Sequence variants of a minibinder against a bacterial DUF4920 domain-containing protein

Target, DUF4920 domain-containing protein: MTLSPLLALALAAHAAPQSFGAPLTLEAPVPLSDALAKPDDYKGKEILLEGTVKSVCKKKGCWLVLDDGERDLRITFKDYGFFVPKDIAGKKVRAQGLLSKETQSAKTVKHFLKDEGASKEKIKAVKGPVDTVTFVASGVTIPD

Starting binder, 80 residues: GQNQNNPLFSGPNGPFIKRLIGDMLRFMREEAKLKESQVQIIMDALFAEDEKELEEYAKEFSKPGEVEVLEEYFRLLLAQ

Predicted structure:
Amino acid sequence: MTLSPLLALALAAHAAPQSFGAPLTLEAPVPLSDALAKPDDYKGKEILLEGTVKSVCKKKGCWLVLDDGERDLRITFKDYGFFVPKDIAGKKVRAQGLLSKETQSAKTVKHFLKDEGASKEKIKAVKGPVDTVTFVASGVTIPD
Amino acid sequence: GQNQNNPLFSGPNGPFIKRLIGDMLRFMREEAKLKESQVQIIMDALFAEDEKELEEYAKEFSKPGEVEVLEEYFRLLLAQ
């Protein structure tokens, strides 16, 4: 069984982004730094974010963290209906979903920081409850 | 790796597992009234199949009976 040149070319032409969850319906990303700085401006709206994956759940790909150079955003997936590949750190991805805010206890914040691979100094700096921005994605695309 | 990316949903029991996860989420959010961060911690432990870690985090609930119900849901899911 040999691949024809047309089939090989079609596979190369279909080196499109991998899609997870629901199809994205938005085309213009909100700047990640704006979403993190002023999350209330995006409350109740489905938005598209774009960012570089800093870390991903090493177990089943149940969450990922985007990084804009200053702040991290932990992203989970709507109703755990899909996971992402575990080997995507460093890739620039797109995620569509809803921003939220939650006040998290120091214990909770430290738990997530530990899972995300944060330094011991960053973990020790957590002293009390933190108003945390989170994002629940209905869909994610990951480039080749 | 295409599109269908919760491996628990891929097998012959996928529809049952999907409904069970939905029931667990509804219970945690609506009956136990957990914050989303608590739901995430519990689901992360479940997907890691680490029952001891799950028990530790479940003890953060304020209602004693809620742990036993969550453990029952988790055991049903893990038995699949």
């Amino acid at each position: 069984m040999t691949l024809s040149p047309l089939l090989a070319l079609a596979l190369a032409a279909h080196a499109a982004p991998q899609s997870f969850g629901a199809p994205l319906t938005l085309e213009a990303p909100v700047p990640l730094s704006d979403a993190l700085a002023k999350p209330d401006d995006y409350k109740g709206k489905e938005i598209l974010l774009e960012g570089t994956v800093k870390s991903v759940c090493k177990k089943k790909g149940c969450w990922l963290v985007l990084d804009d150079g200053e702040r991290d955003l932990r992203i989970t997936f709507k109703d755990y209906g899909f996971f992402v590949p575990k080997d995507i750190a460093g890739k620039k991805v797109r995620a569509q979903g809803l921003l939220s805010k939650e006040t998290q206890s120091a214990k909770t914040v430290k738990h997530f920081l530990k899972d995300e691979g944060a330094s011991k100094e960053k973990i020790k700096a957590v002293k009390g409850p933190v108003d945390t921005v989170t994002f629940v994605a209905s869909g994610v695309t990951i480039p080749d | 790796g295409q599109n269908q990316n919760n491996p628990l949903f891929s097998g012959p029991n996928g529809p049952f597992i999907k409904r069970l996860i939905g029931d667990m989420l509804r219970f945690m959010r609506e009956e136990a009234k957990l914050k989303e961060s608590q739901v995430q911690i519990i689901m992360d432990a479940l997907f890691a199949e680490d029952e001891k870690e799950l028990e530790e985090y479940a003890k953060e609930f304020s209602k004693p009976g809620e742990v036993e119900v969550l453990e029952e849901y988790f055991r049903l899911l893990l038995a699949q």

The starting binder lay across a site built largely from target loops. Its first two helices met the target's Asp79–Phe83 loop, and its N-terminal end reached target Ser19 and Phe20. Binder helix 3 ran from target Glu102 and Gln104, past Arg74, Thr76 and Phe112, to Lys59, Lys60 and Cys62. Helix 4 touched target Lys59, Lys107 and His111.

All structures and effects described here were computed, and none was measured in the laboratory. Each variant was compared with the baseline, the best design up to that point, and mutations always refer to the binder.

Variant 1. L25T/K35F/S37I/V39H was predicted to bind far worse. In the baseline, binder Leu25 rested on target Asp79 and Tyr80, while Val39 only grazed Tyr80. Binder Lys35, in the loop before helix 3, hydrogen-bonded to the backbone of target Thr103, and Ser37 bonded to Glu102 through both backbone and side chain. The variant could not be placed reliably on the target. Phenylalanine and isoleucine lack side-chain hydrogen-bonding groups, which may have contributed.

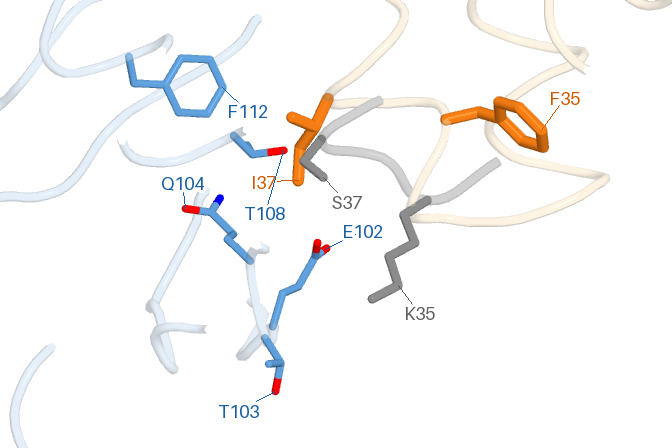
S37I and K35F near target Glu102, Thr103 and Gln104, with old side chains in gray, new ones in orange and target residues in blue. Here and below, any dashes link polar atoms that lie close in one sampled model; the description keeps to bonds found in a majority of the models.

Variant 2. L25Y/K35N/F47S was strongly disfavored by the calculation, and no dependable binding mode emerged. Binder Phe47, near the end of helix 3, had packed against target Lys60, Cys62, Tyr80 and Phe83. Serine is too small and polar to replace a ring in such surroundings, a plausible cause, although the contacts made by binder Leu25 and Lys35 were also at stake.

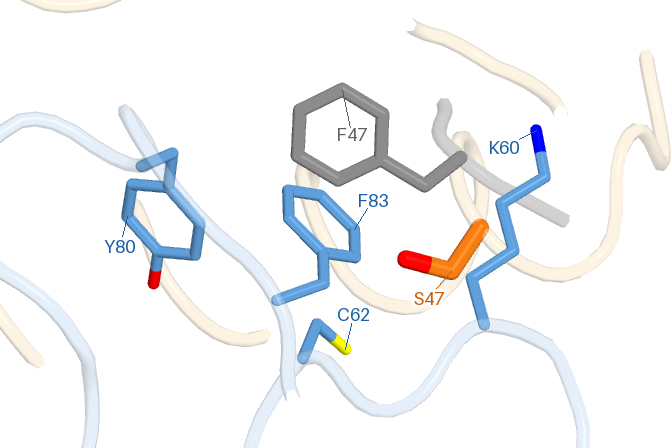
F47S with target Lys60, Cys62, Tyr80 and Phe83.

Variant 3. With N6S/R29I/E36D, predicted binding was reduced. Binder Ser6 still touched target Phe83 but lacked the hydrogen bond that Asn6 had made to the Tyr80 backbone. Ile29 gave up the salt bridge from helix 2 to target Asp79, and Asp36 put a negative charge close to target Glu102. These polar penalties apparently outweighed new packing of binder Phe61 against target Lys107 and His111.

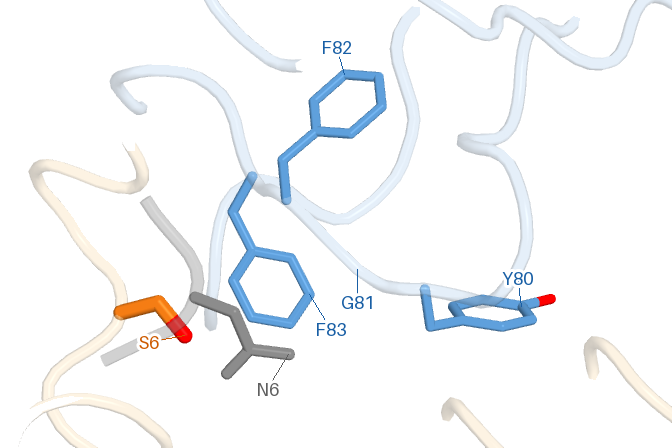
N6S beside target Tyr80, Gly81, Phe82 and Phe83.

Variant 4. K35E/Q40H/D44N was predicted to bind much worse and yielded no trustworthy complex. Binder Gln40 and Asp44, one turn apart on helix 3, had both engaged target Arg74, by a hydrogen bond and a salt bridge respectively. Neutral asparagine cannot keep that salt bridge, and Glu35 would bring an acid toward target Glu102. Either change could have hurt, as could the shorter reach of His40.

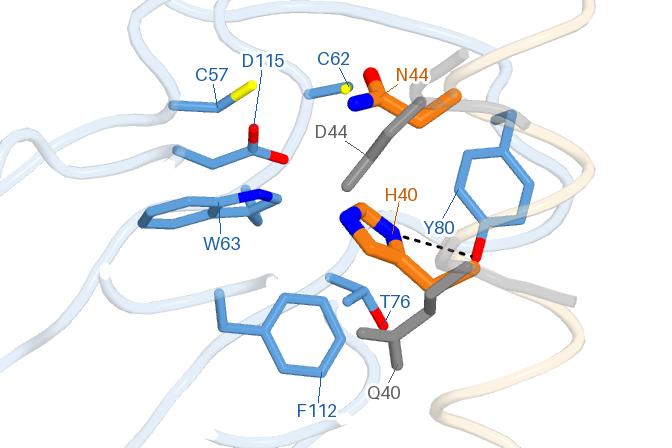
Q40H and D44N with target residues including Trp63, Thr76, Phe112 and Asp115.

Variant 5. Predicted binding fell sharply with K35N/S37R/E60R. No reliable pose remained from which to read contacts. Binder Ser37 had fitted against target Gln104 and Phe112, where arginine may be too large despite the nearby acid of Glu102. In helix 4, Arg60 would also place a positive charge beside target Lys107, which Glu60 had touched.

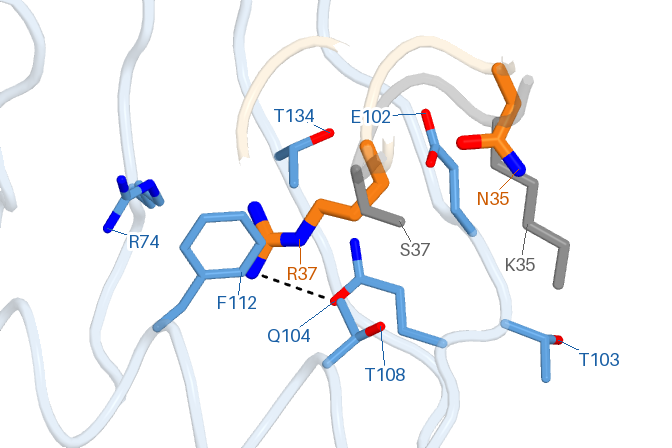
S37R and K35N near target Glu102, Thr103, Gln104 and Phe112.

Variant 6. N3Q/F9Y/Y57A was predicted to bind far better and became the baseline. Binder Tyr9 kept the contact of Phe9 with target Gly81 and added both packing on Tyr80 and a hydrogen bond to its backbone, as the extra hydroxyl would allow. Gln3 traded a backbone bond with target Ser19 for packing on that residue and a bond to the Gly21 backbone. Binder Gln2 also gained backbone pairing with target Pro17 and Ser19. Ala57 lost the contact that Tyr57 had made with target His111. The new hydrogen bonds offered a likely explanation, but no mutation was tested alone.

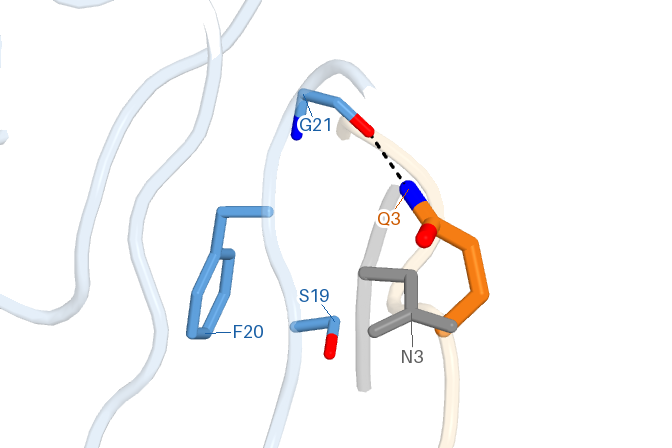
N3Q near target Ser19, Phe20 and Gly21, with the old binder superimposed on the new pose.

Variant 7. The calculation strongly disfavored Y9N/E36D/S37Q/F47R, for which it found no convincing arrangement on the target. Binder Tyr9 and Phe47 had both packed on target Tyr80, and both rings were now gone. Arg47 would also carry a positive charge toward target Lys60, while Gln37 added bulk next to Glu102.

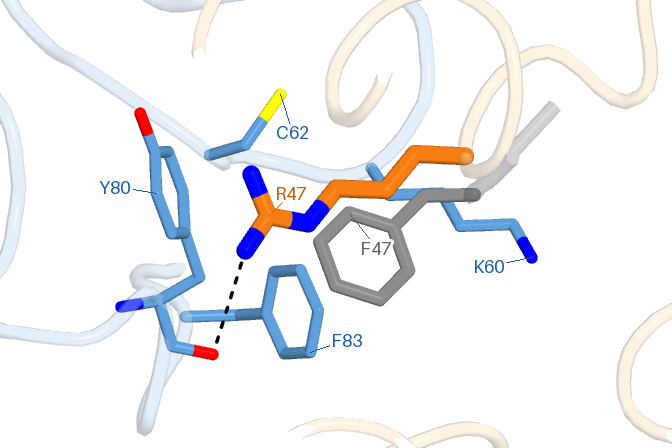
F47R among target Lys60, Cys62, Tyr80 and Phe83.

Variant 8. G1N/Q4N/G22L/A48S left predicted binding essentially unchanged, and the baseline was kept. Binder Asn4 lost the contacts of Gln4 with target Gln18, Ser19 and Phe20, and the backbone pairing of binder Gln2 disappeared. Asn1 remained peripheral, Leu22 gained packing on target Asp79, and Ser48 touched target Lys59 as alanine had. Either the N-terminal contacts were worth little or the new leucine offset their loss.

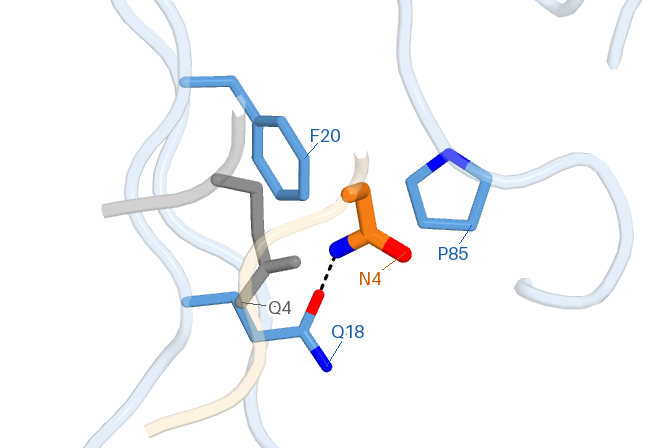
Q4N near target Gln18, Phe20 and Pro85, with the old binder overlaid on the new pose.

Variant 9. L25R/I41N/F47W was predicted to bind far worse, with no well-defined complex. Two nonpolar binder side chains became polar: Leu25, which had lain on target Asp79 and Tyr80, and Ile41, which had lain on His111 and Phe112. Trp47 remained aromatic but may have been too large for the space between target Cys62, Tyr80 and Phe83.

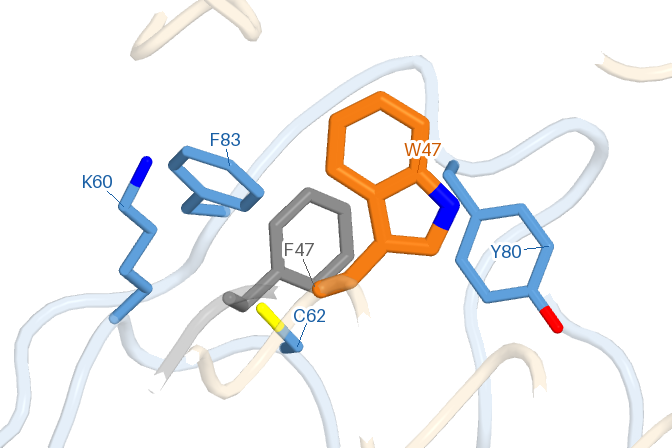
F47W against target Lys60, Cys62, Tyr80 and Phe83.

Variant 10. For R29T/S37Q/M43F/D44V, predicted binding was greatly reduced and the binder's position became uncertain. The mutations removed the charges behind two salt bridges, binder Arg29 to target Asp79 and binder Asp44 to target Arg74. They also enlarged Ser37 and put a rigid ring where flexible Met43 had met target Tyr80. The individual costs could not be separated.

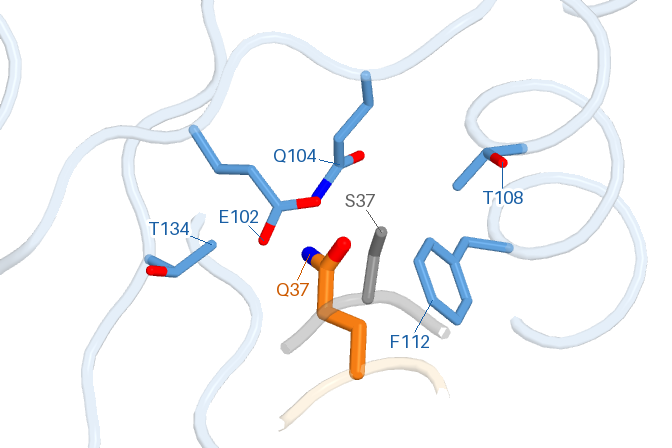
S37Q near target Glu102, Gln104 and Phe112, with the variant superimposed on the baseline pose.

Variant 11. Q4R/K35V/E36V/E49P was heavily disfavored by the calculation. Binder Arg4 kept the contacts with target Ser19 and Phe20, though not Gln18, and Val36 stayed marginal. Val35 scarcely reached target Glu102 and made no bond to Thr103, while Pro49 lost the salt bridge between binder Glu49 and target Lys60. A polar anchor was thus removed at each end of helix 3, which probably accounted for much of the drop.

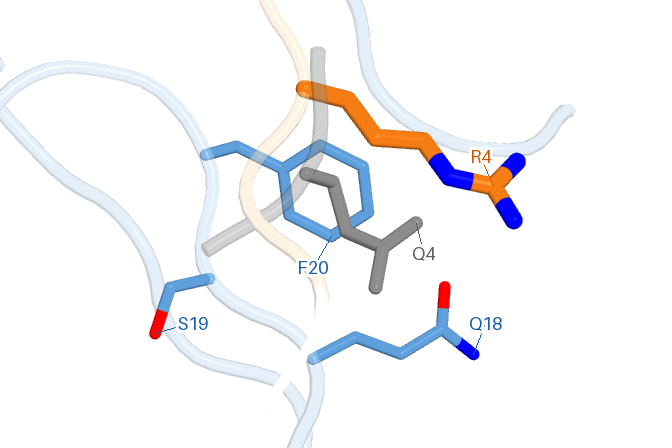
Q4R beside target Gln18, Ser19 and Phe20.

Variant 12. G1V/Q4T/S37H/A48D was predicted to bind worse. Binder His37 preserved both hydrogen bonds to target Glu102 and added packing on Thr108, and Asp48 touched target Lys59 without forming a salt bridge. The N-terminus rearranged: Val1 made no lasting contact, and Thr4 met target Phe82 instead of Gln18, Ser19 and Phe20. Because contacts were both gained and lost, they did not clearly explain the decline.

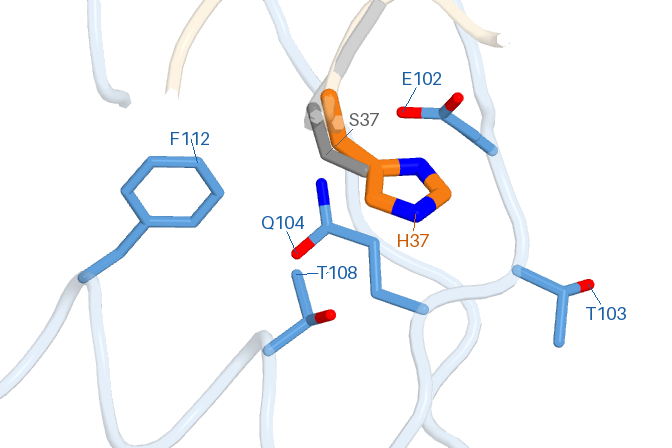
S37H with target Glu102, Gln104, Thr108 and Phe112.

Variant 13. Predicted binding was about the same with Q4N/E36L/I41F, which was not carried forward. Binder Asn4 retained only the contact with target Phe20, and Leu36 made a backbone hydrogen bond to target Glu102. Phe41 packed on target Thr108 and His111 rather than His111 and Phe112, suggesting room for a larger nonpolar group. Binder Gln40 and Glu53 gained hydrogen bonds to target Thr76 and His111, perhaps balancing the loss of the salt bridge from binder Arg29 and of contacts from Asn6.

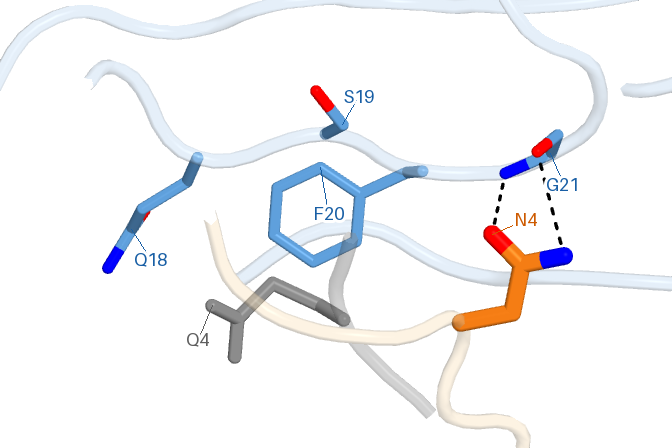
Q4N beside target Gln18, Ser19, Phe20 and Gly21.

Variant 14. N6D/L8F/Y9E/A45I was predicted to bind much worse, and the binder shifted on the target. Binder Glu9 lost all the contacts of Tyr9 with target Tyr80 and Gly81, and Asp6 lost the bond from Asn6 to the Gly81 backbone. Acidic side chains cannot ordinarily donate hydrogen bonds to backbone carbonyls, so they probably suited this loop poorly. Phe8 kept the packing on target Phe83 and added Lys60, while Ile45 made no stable contact.

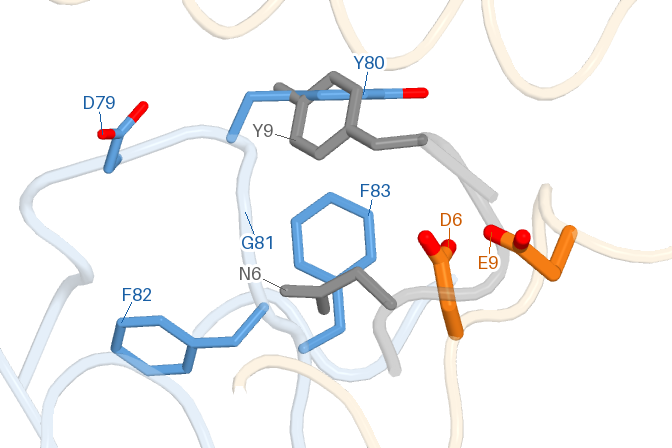
N6D and Y9E along the target loop from Asp79 to Phe83.

Variant 15. Predicted binding was improved by P7E/K18R/A32L/D44E, which became the baseline. Binder Glu44, one methylene longer than aspartate, kept the salt bridge to target Arg74 and newly packed on Trp63, though it remained near the like charge of Asp115. In helix 2, Arg18 hydrogen-bonded to the backbone of target Gly81, where Lys18 had made no steady contact. Binder Tyr9 gained packing on target Phe83, while Gln2 and Asn6 lost hydrogen bonds. Positions 7 and 32 had no persistent target contact before or after, so Glu44 and Arg18 were the likelier contributors, although neither was isolated.

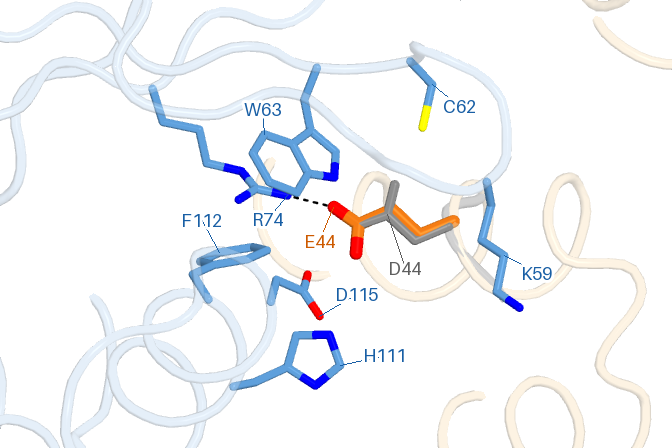
D44E with target residues including Trp63, Arg74 and Asp115.

Variant 16. L25R/S37P/Q40W was strongly disfavored by the calculation. Binder Pro37, which has neither a backbone NH nor a hydroxyl, lost both hydrogen bonds to target Glu102. Trp40 packed on target Cys62, Trp63, Thr76 and Tyr80 but gave up the bond to Arg74, and the pose shifted. Arg25 formed a salt bridge with target Asp79 while binder Arg29 lost its own, and Arg18 no longer bonded to target Gly81. Added bulk appeared to be a poor substitute for these polar contacts.

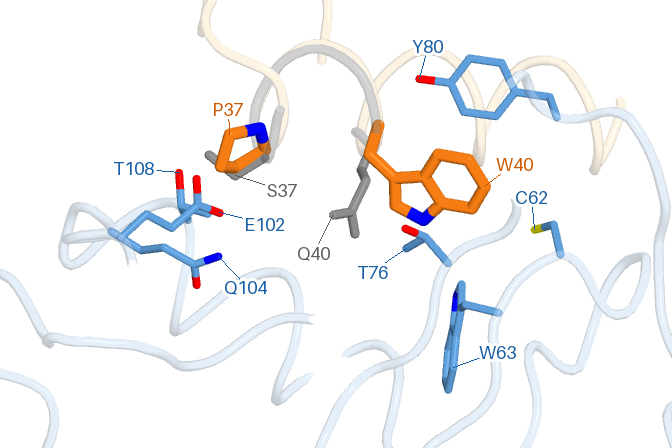
Q40W and S37P with target residues including Trp63, Thr76, Tyr80 and Glu102.

Variant 17. Q3I/L8Y/L25R/M43W was predicted to bind far worse. Binder Ile3 and Tyr8 lost the packing that Gln3 and Leu8 had made on target Pro85 and Phe83, respectively. Arg25 only brushed target Asp79 and Tyr80, whereas Trp43 stayed on Tyr80. The links from binder Arg29 to target Asp79 and from binder Gln40 to target Arg74 both disappeared, possibly because larger side chains around Tyr80 disturbed the fit.

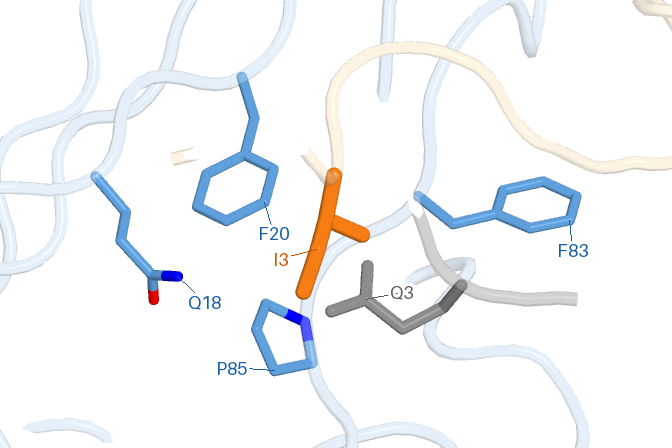
Q3I near target Gln18, Phe20, Phe83 and Pro85, with the old binder overlaid on the new pose.

The best design overall was variant 15, which combined N3Q/F9Y/Y57A with P7E/K18R/A32L/D44E. It was predicted to bind far better than the starting binder, and its interface was modelled with confidence.

Final binder: GQQQNNELYSGPNGPFIRRLIGDMLRFMREELKLKESQVQIIMEALFAEDEKELEEAAKEFSKPGEVEVLEEYFRLLLAQ

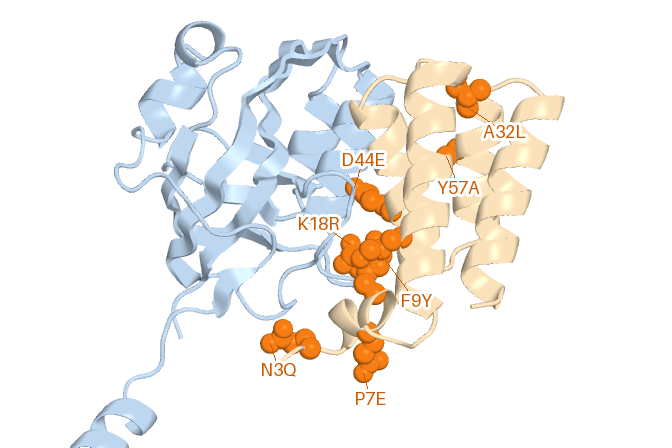
The final complex, with the target in pale blue, the binder in pale orange and side chains that differ from the start as orange spheres.

Because mutations always came in groups, the preferences of this target could only be inferred. The predictions favored nonpolar packing around target Tyr80 and Phe83, supplied by binder Leu8, Tyr9, Leu25, Met43 and Phe47, together with hydrogen-bond donors for the backbone of that loop, Tyr9 and Arg18. Along helix 3 they favored Lys35 and a small, polar Ser37 at target Glu102 and Thr103. They also favored Gln40 and an acid at position 44 facing target Arg74, with glutamate in the best design. Binder position 41 accommodated isoleucine or phenylalanine against target His111. Arg29 complemented target Asp79, although that salt bridge was once lost without a net cost, and the N-terminal contacts appeared comparatively dispensable.

Every variant that replaced binder Leu25, Lys35, Ser37, Gln40, Met43 or Phe47 was predicted to bind worse. The calculations further argued against neutralizing binder position 44, replacing Tyr9 with a nonaromatic polar residue, or trading established hydrogen bonds for bulk.